The target was the PAS domain S-box protein from Halomonas.

Target sequence: MARLQAGDARFRAMLEGLPNIAVQGYDRQRRVIFWNEESAKLYGYSEEQAKGRQLEELIIPEAMRSQLVSRHQAWVVEGKPIPAGELVLRHRSGVGVPVYSYHVMLGEASGNPVMFCVDVPLDRKPA

Starting binder: SNEEDKVEQLINIPASEKDKEKAREMAREALKHPEETDEEKYSRLVKKDKKIGRIVFFILYIVKKYN

In silico complex, binder last:
């Protein structure tokens, strides 16, 4: 415990410094509980601005919100994963952010599932 | 195991199949040493491959903490 406590900020900095890999974690209500430096660069929200806000209100375009919430609920309740794929998400400014997005659900057995999303920026919009 | 399955899902991030296979091997080896501290695990992983080792350590850390 003392060693982890003494090096906690350093470990946090190492984890937040993963190059070109934007990583977010969302709780059962899709509220942000993890938001690394690459996510802040990609979407324009600092960790403090993103923390606690719901995914569908933060970086999901309005037209996609209902489907996103439905798919997340199906994953939480029925274990149906959201497939990896290309999406155009939303920067704080409103500009589209093309990404390839991967998802994993952690902690289902504990009753506190967390969906981790990993986004890799694309140079151009999908066809 | 459930832990290994979650780690595998996250390891799909590296772009090439060669990098994915290296990440898988490094993760499987790390999981054989539960006695290692986080610092020892980080040091061993990054000595083997700095880029892939950091990714693997991150994956193992969040799975341990949140799964």
């Amino acid at each position: 415990m003392a060693r982890l406590q003494a090096g906690d900020a350093r470990f946090r900095a190492m984890l937040e410094g993963l190059p070109n890999i934007a990583v977010q974690g969302y709780d059962r209500q899709r509220r942000v509980i993890f938001w690394n430096e690459e996510s802040a660069k990609l979407y324009g929200y600092s960790e403090e601005q993103a923390k606690g806000r719901q995914l569908e209100e933060l970086i999901i375009p309005e037209a996609m919100r209902s489907q996103l919430v439905s798919r997340h609920q199906a994953w939480v309740v029925e274990g149906k994963p959201i497939p990896a794929g290309e999406l155009v998400l939303r920067h704080r400014s409103g500009v589209g952010v093309p990404v390839y997005s991967y998802h994993v659900m952690l902690g289902e057995a504990s009753g506190n599932p967390v969906m981790f999303c990993v986004d890799v920026p694309l140079d151009r919009k999908p066809a | 195991s459930n832990e290994e399955d979650k780690v595998e899902q996250l390891i799909n991030i590296p772009a090439s199949e060669k990098d994915k296979e290296k990440a898988r091997e490094m993760a499987r080896e790390a999981l054989k040493h539960p006695e290692e501290t986080d610092e020892e695990k980080y040091s061993r992983l990054v000595k083997k491959d700095k880029k892939i080792g950091r990714i693997v350590f991150f994956i193992l850390y969040i799975v341990k903490k949140y799964n």

All structures and outcomes here are computed predictions, and none was measured in an assay.

The first variant changed the binder's F to L at position 58, and its predicted interaction with the target was about the same. In helix 4, F58 had touched the target's L15, L18, V23 and F34. Leucine reached only L15 and L18, while the binder's N12 gained a backbone hydrogen bond to the target's Y102. A smaller hydrophobic residue seemed tolerable, but the starting design remained the best design so far.

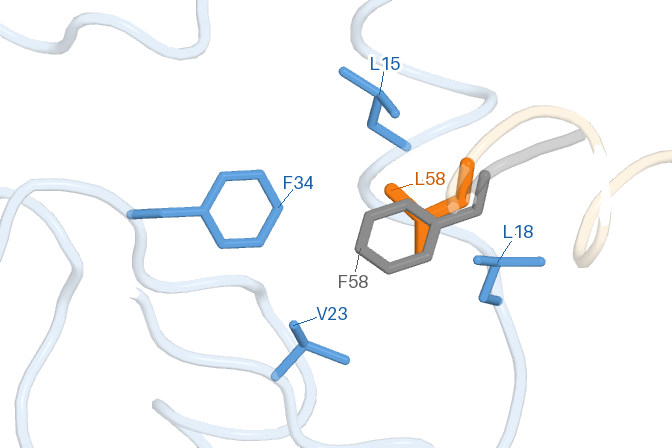
F to L at position 58, with the old side chain gray, the new one orange and target residues L15, L18, V23 and F34 blue. Dashes in these pictures mark polar contacts in a single prediction; the text follows the consensus of the predictions, so the two can differ.

With Y to R at position 66, predicted affinity sank far below the best design so far. Y66, late in helix 4, had rested against the target's I33, L106 and F116, and the arginine variant could not be placed reliably. That greasy patch probably suited a ring much better than a flexible, charged side chain.

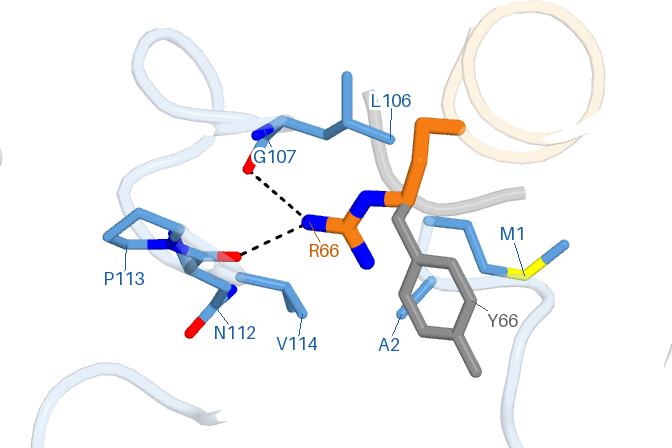
Y to R at position 66, near target residues including L106, G107 and V114.

With L to Y at position 10, the binder was expected to grip the target far worse. L10 in helix 1 had sat against V104 on a target strand. The variant's binding mode was uncertain, but tyrosine may have been too bulky for the spot.

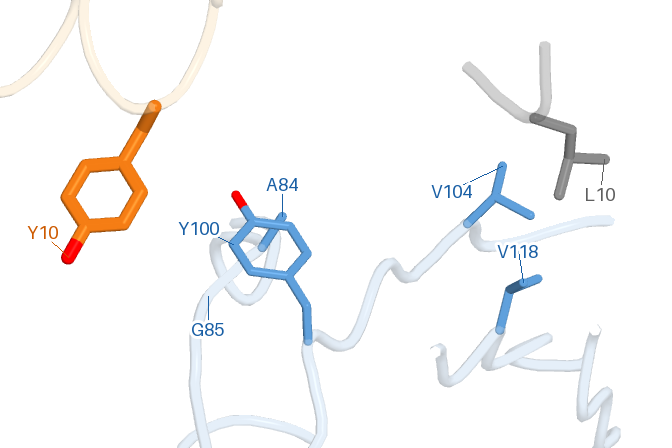
L to Y at position 10, overlaid on the earlier pose, with target residues including Y100, V104 and V118.

The computed outcome of E to P at position 39 was strongly negative for binding. E39 in helix 3 had touched the target's F11, and no dependable pose emerged with proline. Proline lacks a backbone NH and may have disturbed the helix as well as that contact.

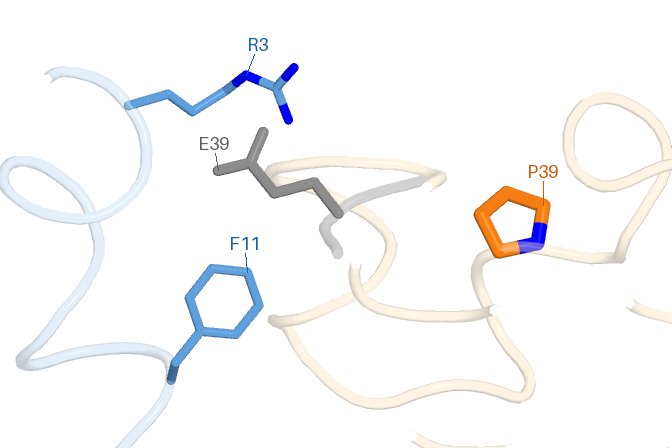
E to P at position 39, overlaid on the earlier pose, with the target's R3 and F11.

The predicted interaction suffered when K to L at position 6 was paired with E to T at position 39. K6 in helix 1 had touched the target's L106, hydrogen-bonded to the M105 backbone and formed a salt bridge with E108. Leucine can make neither polar bond, and threonine has less reach than the glutamate that met the target's F11. The pose was unreliable, and neither substitution could be blamed separately.

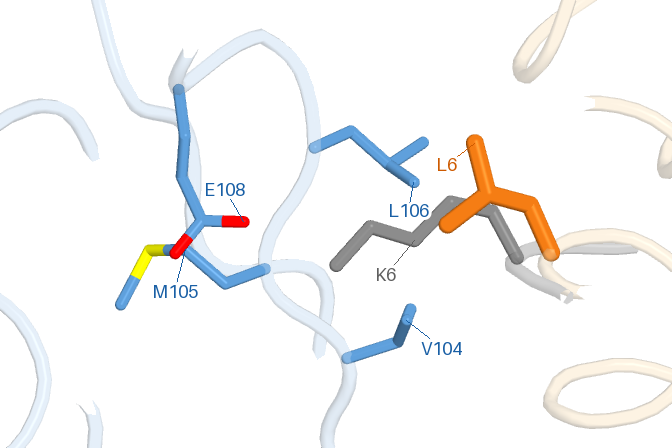
K to L at position 6, with the target's V104, M105, L106 and E108.

For D to H at position 38, predicted affinity stayed about level. D38 in helix 3 had touched the target's L4 and F11. Histidine kept only F11, which the binder's Y61 now also reached. The negative charge appeared dispensable, but the substitution was not kept.

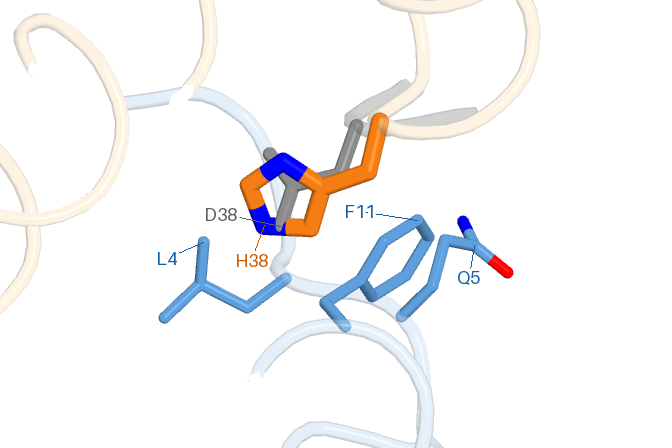
D to H at position 38, with the target's L4, Q5 and F11.

With Q to H at position 9, the modelled grip was worse. Q9 in helix 1 had leaned on the target's V104, and the variant had no trustworthy placement. A rigid ring perhaps fitted the strand less easily than flexible glutamine.

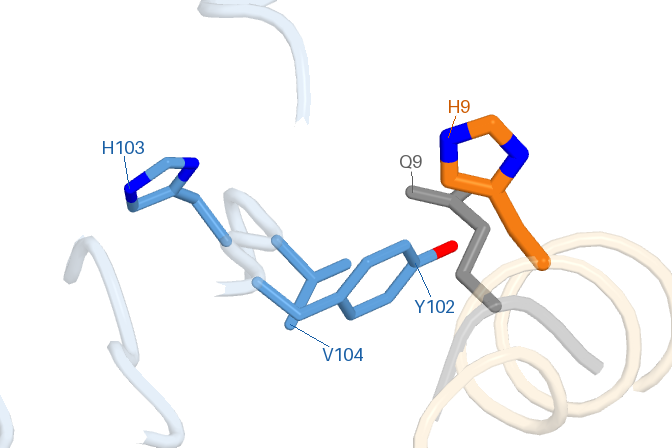
Q to H at position 9, with the target's Y102, H103 and V104.

Changing I to A at position 62 came out strongly negative for computed binding. I62 in helix 4 had pressed against the target's F116. The variant's pose was uncertain, but alanine's lone methyl probably left that hydrophobic contact unfilled.

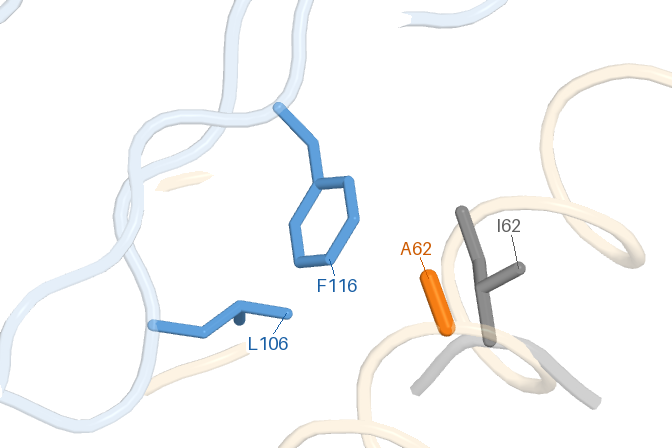
I to A at position 62, with the target's L106 and F116.

The predicted interaction benefited from E to I at position 3 together with I to L at position 62. Position 3, in helix 1, had no consistent target contact either way, and L62 met F116 as isoleucine had. The binder's E39 lost its contact with the target's F11, and its R54 lost a hydrogen bond to the target's G17 backbone. These contacts did not explain the gain, and neither substitution could take sole credit. Both were carried forward in the new best design so far.

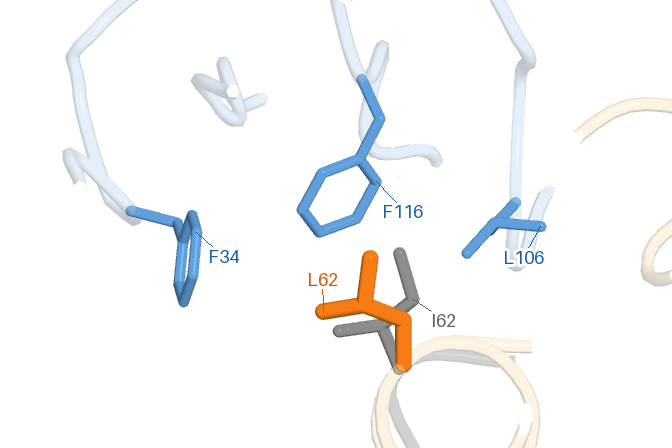
I to L at position 62, with the target's F34, L106 and F116.

With A to V at position 15, predicted affinity rose above the best design so far, and the substitution was kept. Neither residue at this loop position steadily touched the target. Elsewhere, the binder's L62 gained the target's F34, while its F58 lost the target's L15. Any effect was presumably indirect, perhaps through valine restricting the loop.

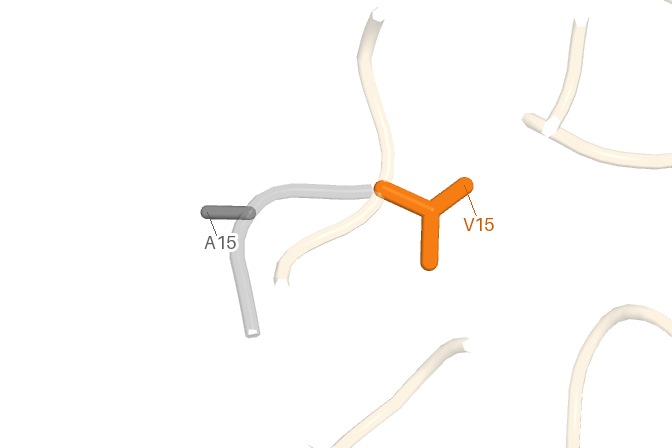
A to V at position 15, with the old binder overlaid on the new pose and no target residue close enough to draw.

With I to L at position 13 and Y to Q at position 61, the binder was predicted to hold on far worse. I13 in helix 1 had touched the target's Y102 and V118, but leucine kept only Y102. Y61 in helix 4 had covered the target's L15, which glutamine merely grazed, although the binder's F58 regained it. Either thinning of hydrophobic contact could have been responsible.

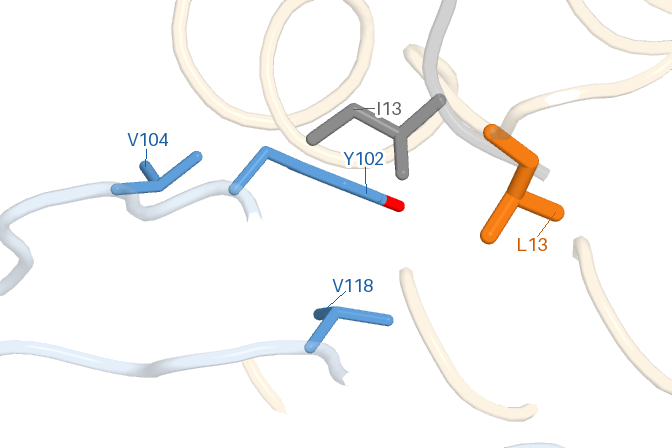
I to L at position 13, with the target's Y102, V104 and V118.

The computed result for N to D at position 2 was negative for binding. This helix 1 position had no lasting target contact before or after gaining the charge, so the contacts offered no explanation.

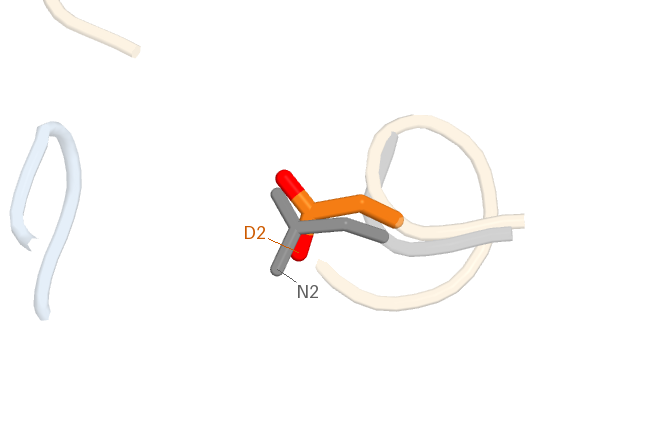
N to D at position 2, with no target residue close enough to draw.

The modelled interaction suffered badly with L to H at position 10 plus Y to L at position 61. The original residues had met the target's V104 and L15, respectively, and the variant could not be docked with confidence. Histidine put a polar ring where tyrosine had already fared poorly, and leucine removed the ring at 61, but their effects could not be separated.

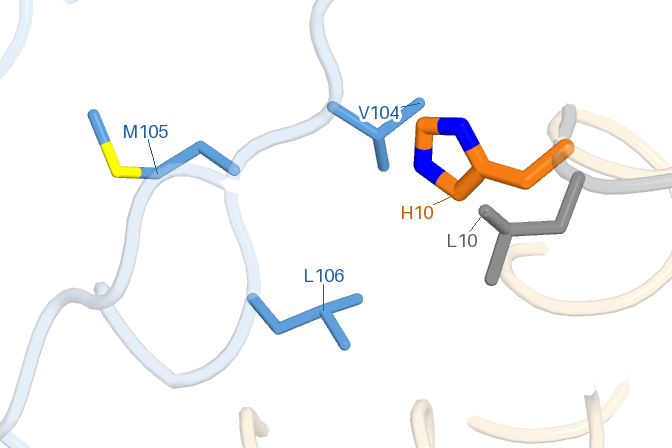
L to H at position 10, overlaid on the earlier pose, with the target's V104, M105 and L106.

For L to F at position 62, expected affinity fell far below the best design so far. L62 had touched the target's F34 and F116, whereas phenylalanine kept only F116 and the pose shifted. The binder's Q9, D38 and R54 lost the target's V104, F11 and L18, respectively, though its F58 regained L15. Taken with the alanine result, this suggested a site sized for a medium aliphatic side chain.

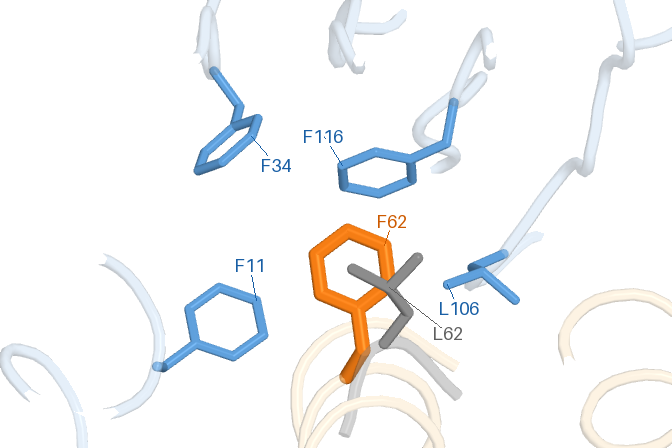
L to F at position 62, with the target's F11, F34, L106 and F116.

With P to L at position 14, the binder was predicted to grip better, and this became the best design so far. P14, at the end of helix 1, had only brushed the target's I21, while leucine settled against V118. Its longer hydrophobic side chain probably covered more of the target's strand.

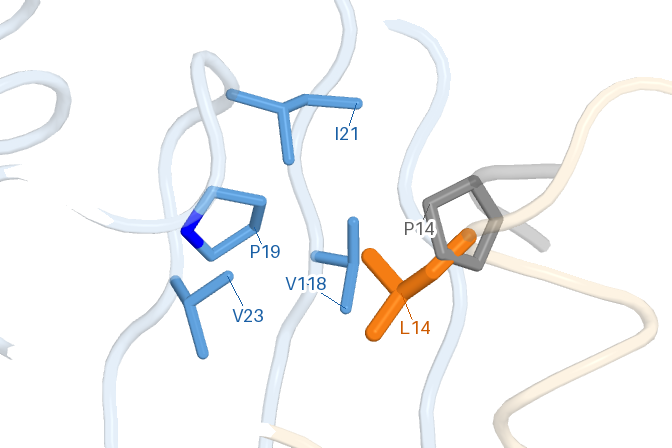
P to L at position 14, with the target's P19, I21, V23 and V118.

Computed binding was essentially flat for V to L at position 63. V63 in helix 4 had hardly reached the target's L106, and leucine made fuller contact. That extra packing brought no clear advantage and was not carried forward.

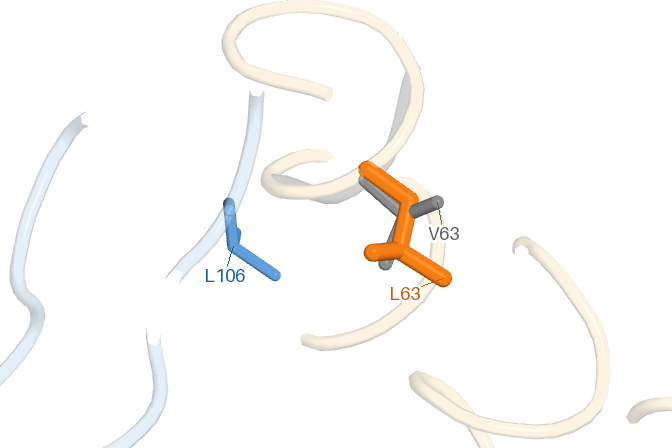
V to L at position 63, with the target's L106.

The predicted interaction was largely unaffected by K to S at position 18. Neither side chain at this helix 2 position engaged the target consistently, which probably explained the tolerance. Lysine stayed.

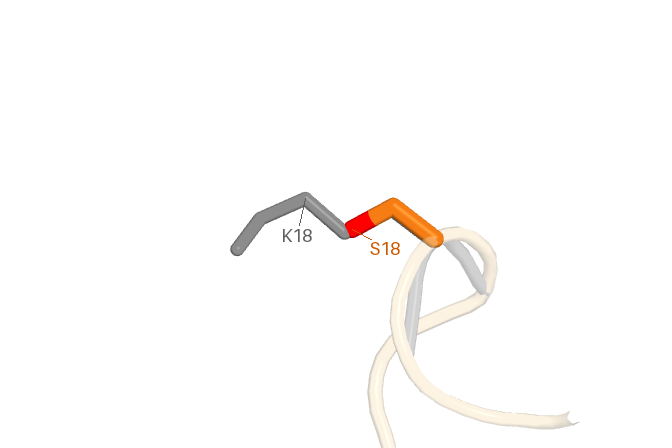
K to S at position 18, with no target residue close enough to draw.

The best design overall carried E to I at position 3, P to L at position 14, A to V at position 15 and I to L at position 62. It was predicted to bind far better than the start, with a confidently modelled interface.

Final binder: SNIEDKVEQLINILVSEKDKEKAREMAREALKHPEETDEEKYSRLVKKDKKIGRIVFFILYLVKKYN

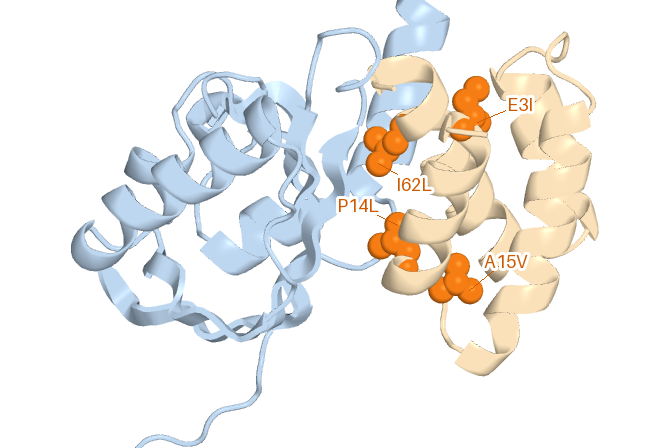
The final complex, with the target pale blue, the binder pale orange and side chains that differ from the start as orange spheres.

For this target, the predictions favored well-fitted hydrophobic side chains on binder helices 1 and 4. On helix 1, that meant L10 against the target's V104, I13 against Y102 and V118, and L14 against V118. Flexible Q9 also met the target's V104, and K6 supplied a positive charge for its E108.

On helix 4, they favored a medium aliphatic residue at 62 against the target's F34 and F116, and tyrosine at 66 against I33, L106 and F116. Position 58 accepted phenylalanine or leucine near the target's L15 and L18. Y61 on the target's L15 looked worth keeping, though it was only ever changed in pairs. On helix 3, D38 and E39 touched the target's F11, and E39 ended up in a salt bridge with its R10.

The predictions argued against aspartate at binder position 2, histidine at 9, tyrosine and possibly histidine at 10, proline at 39, alanine or phenylalanine at 62, and arginine at 66.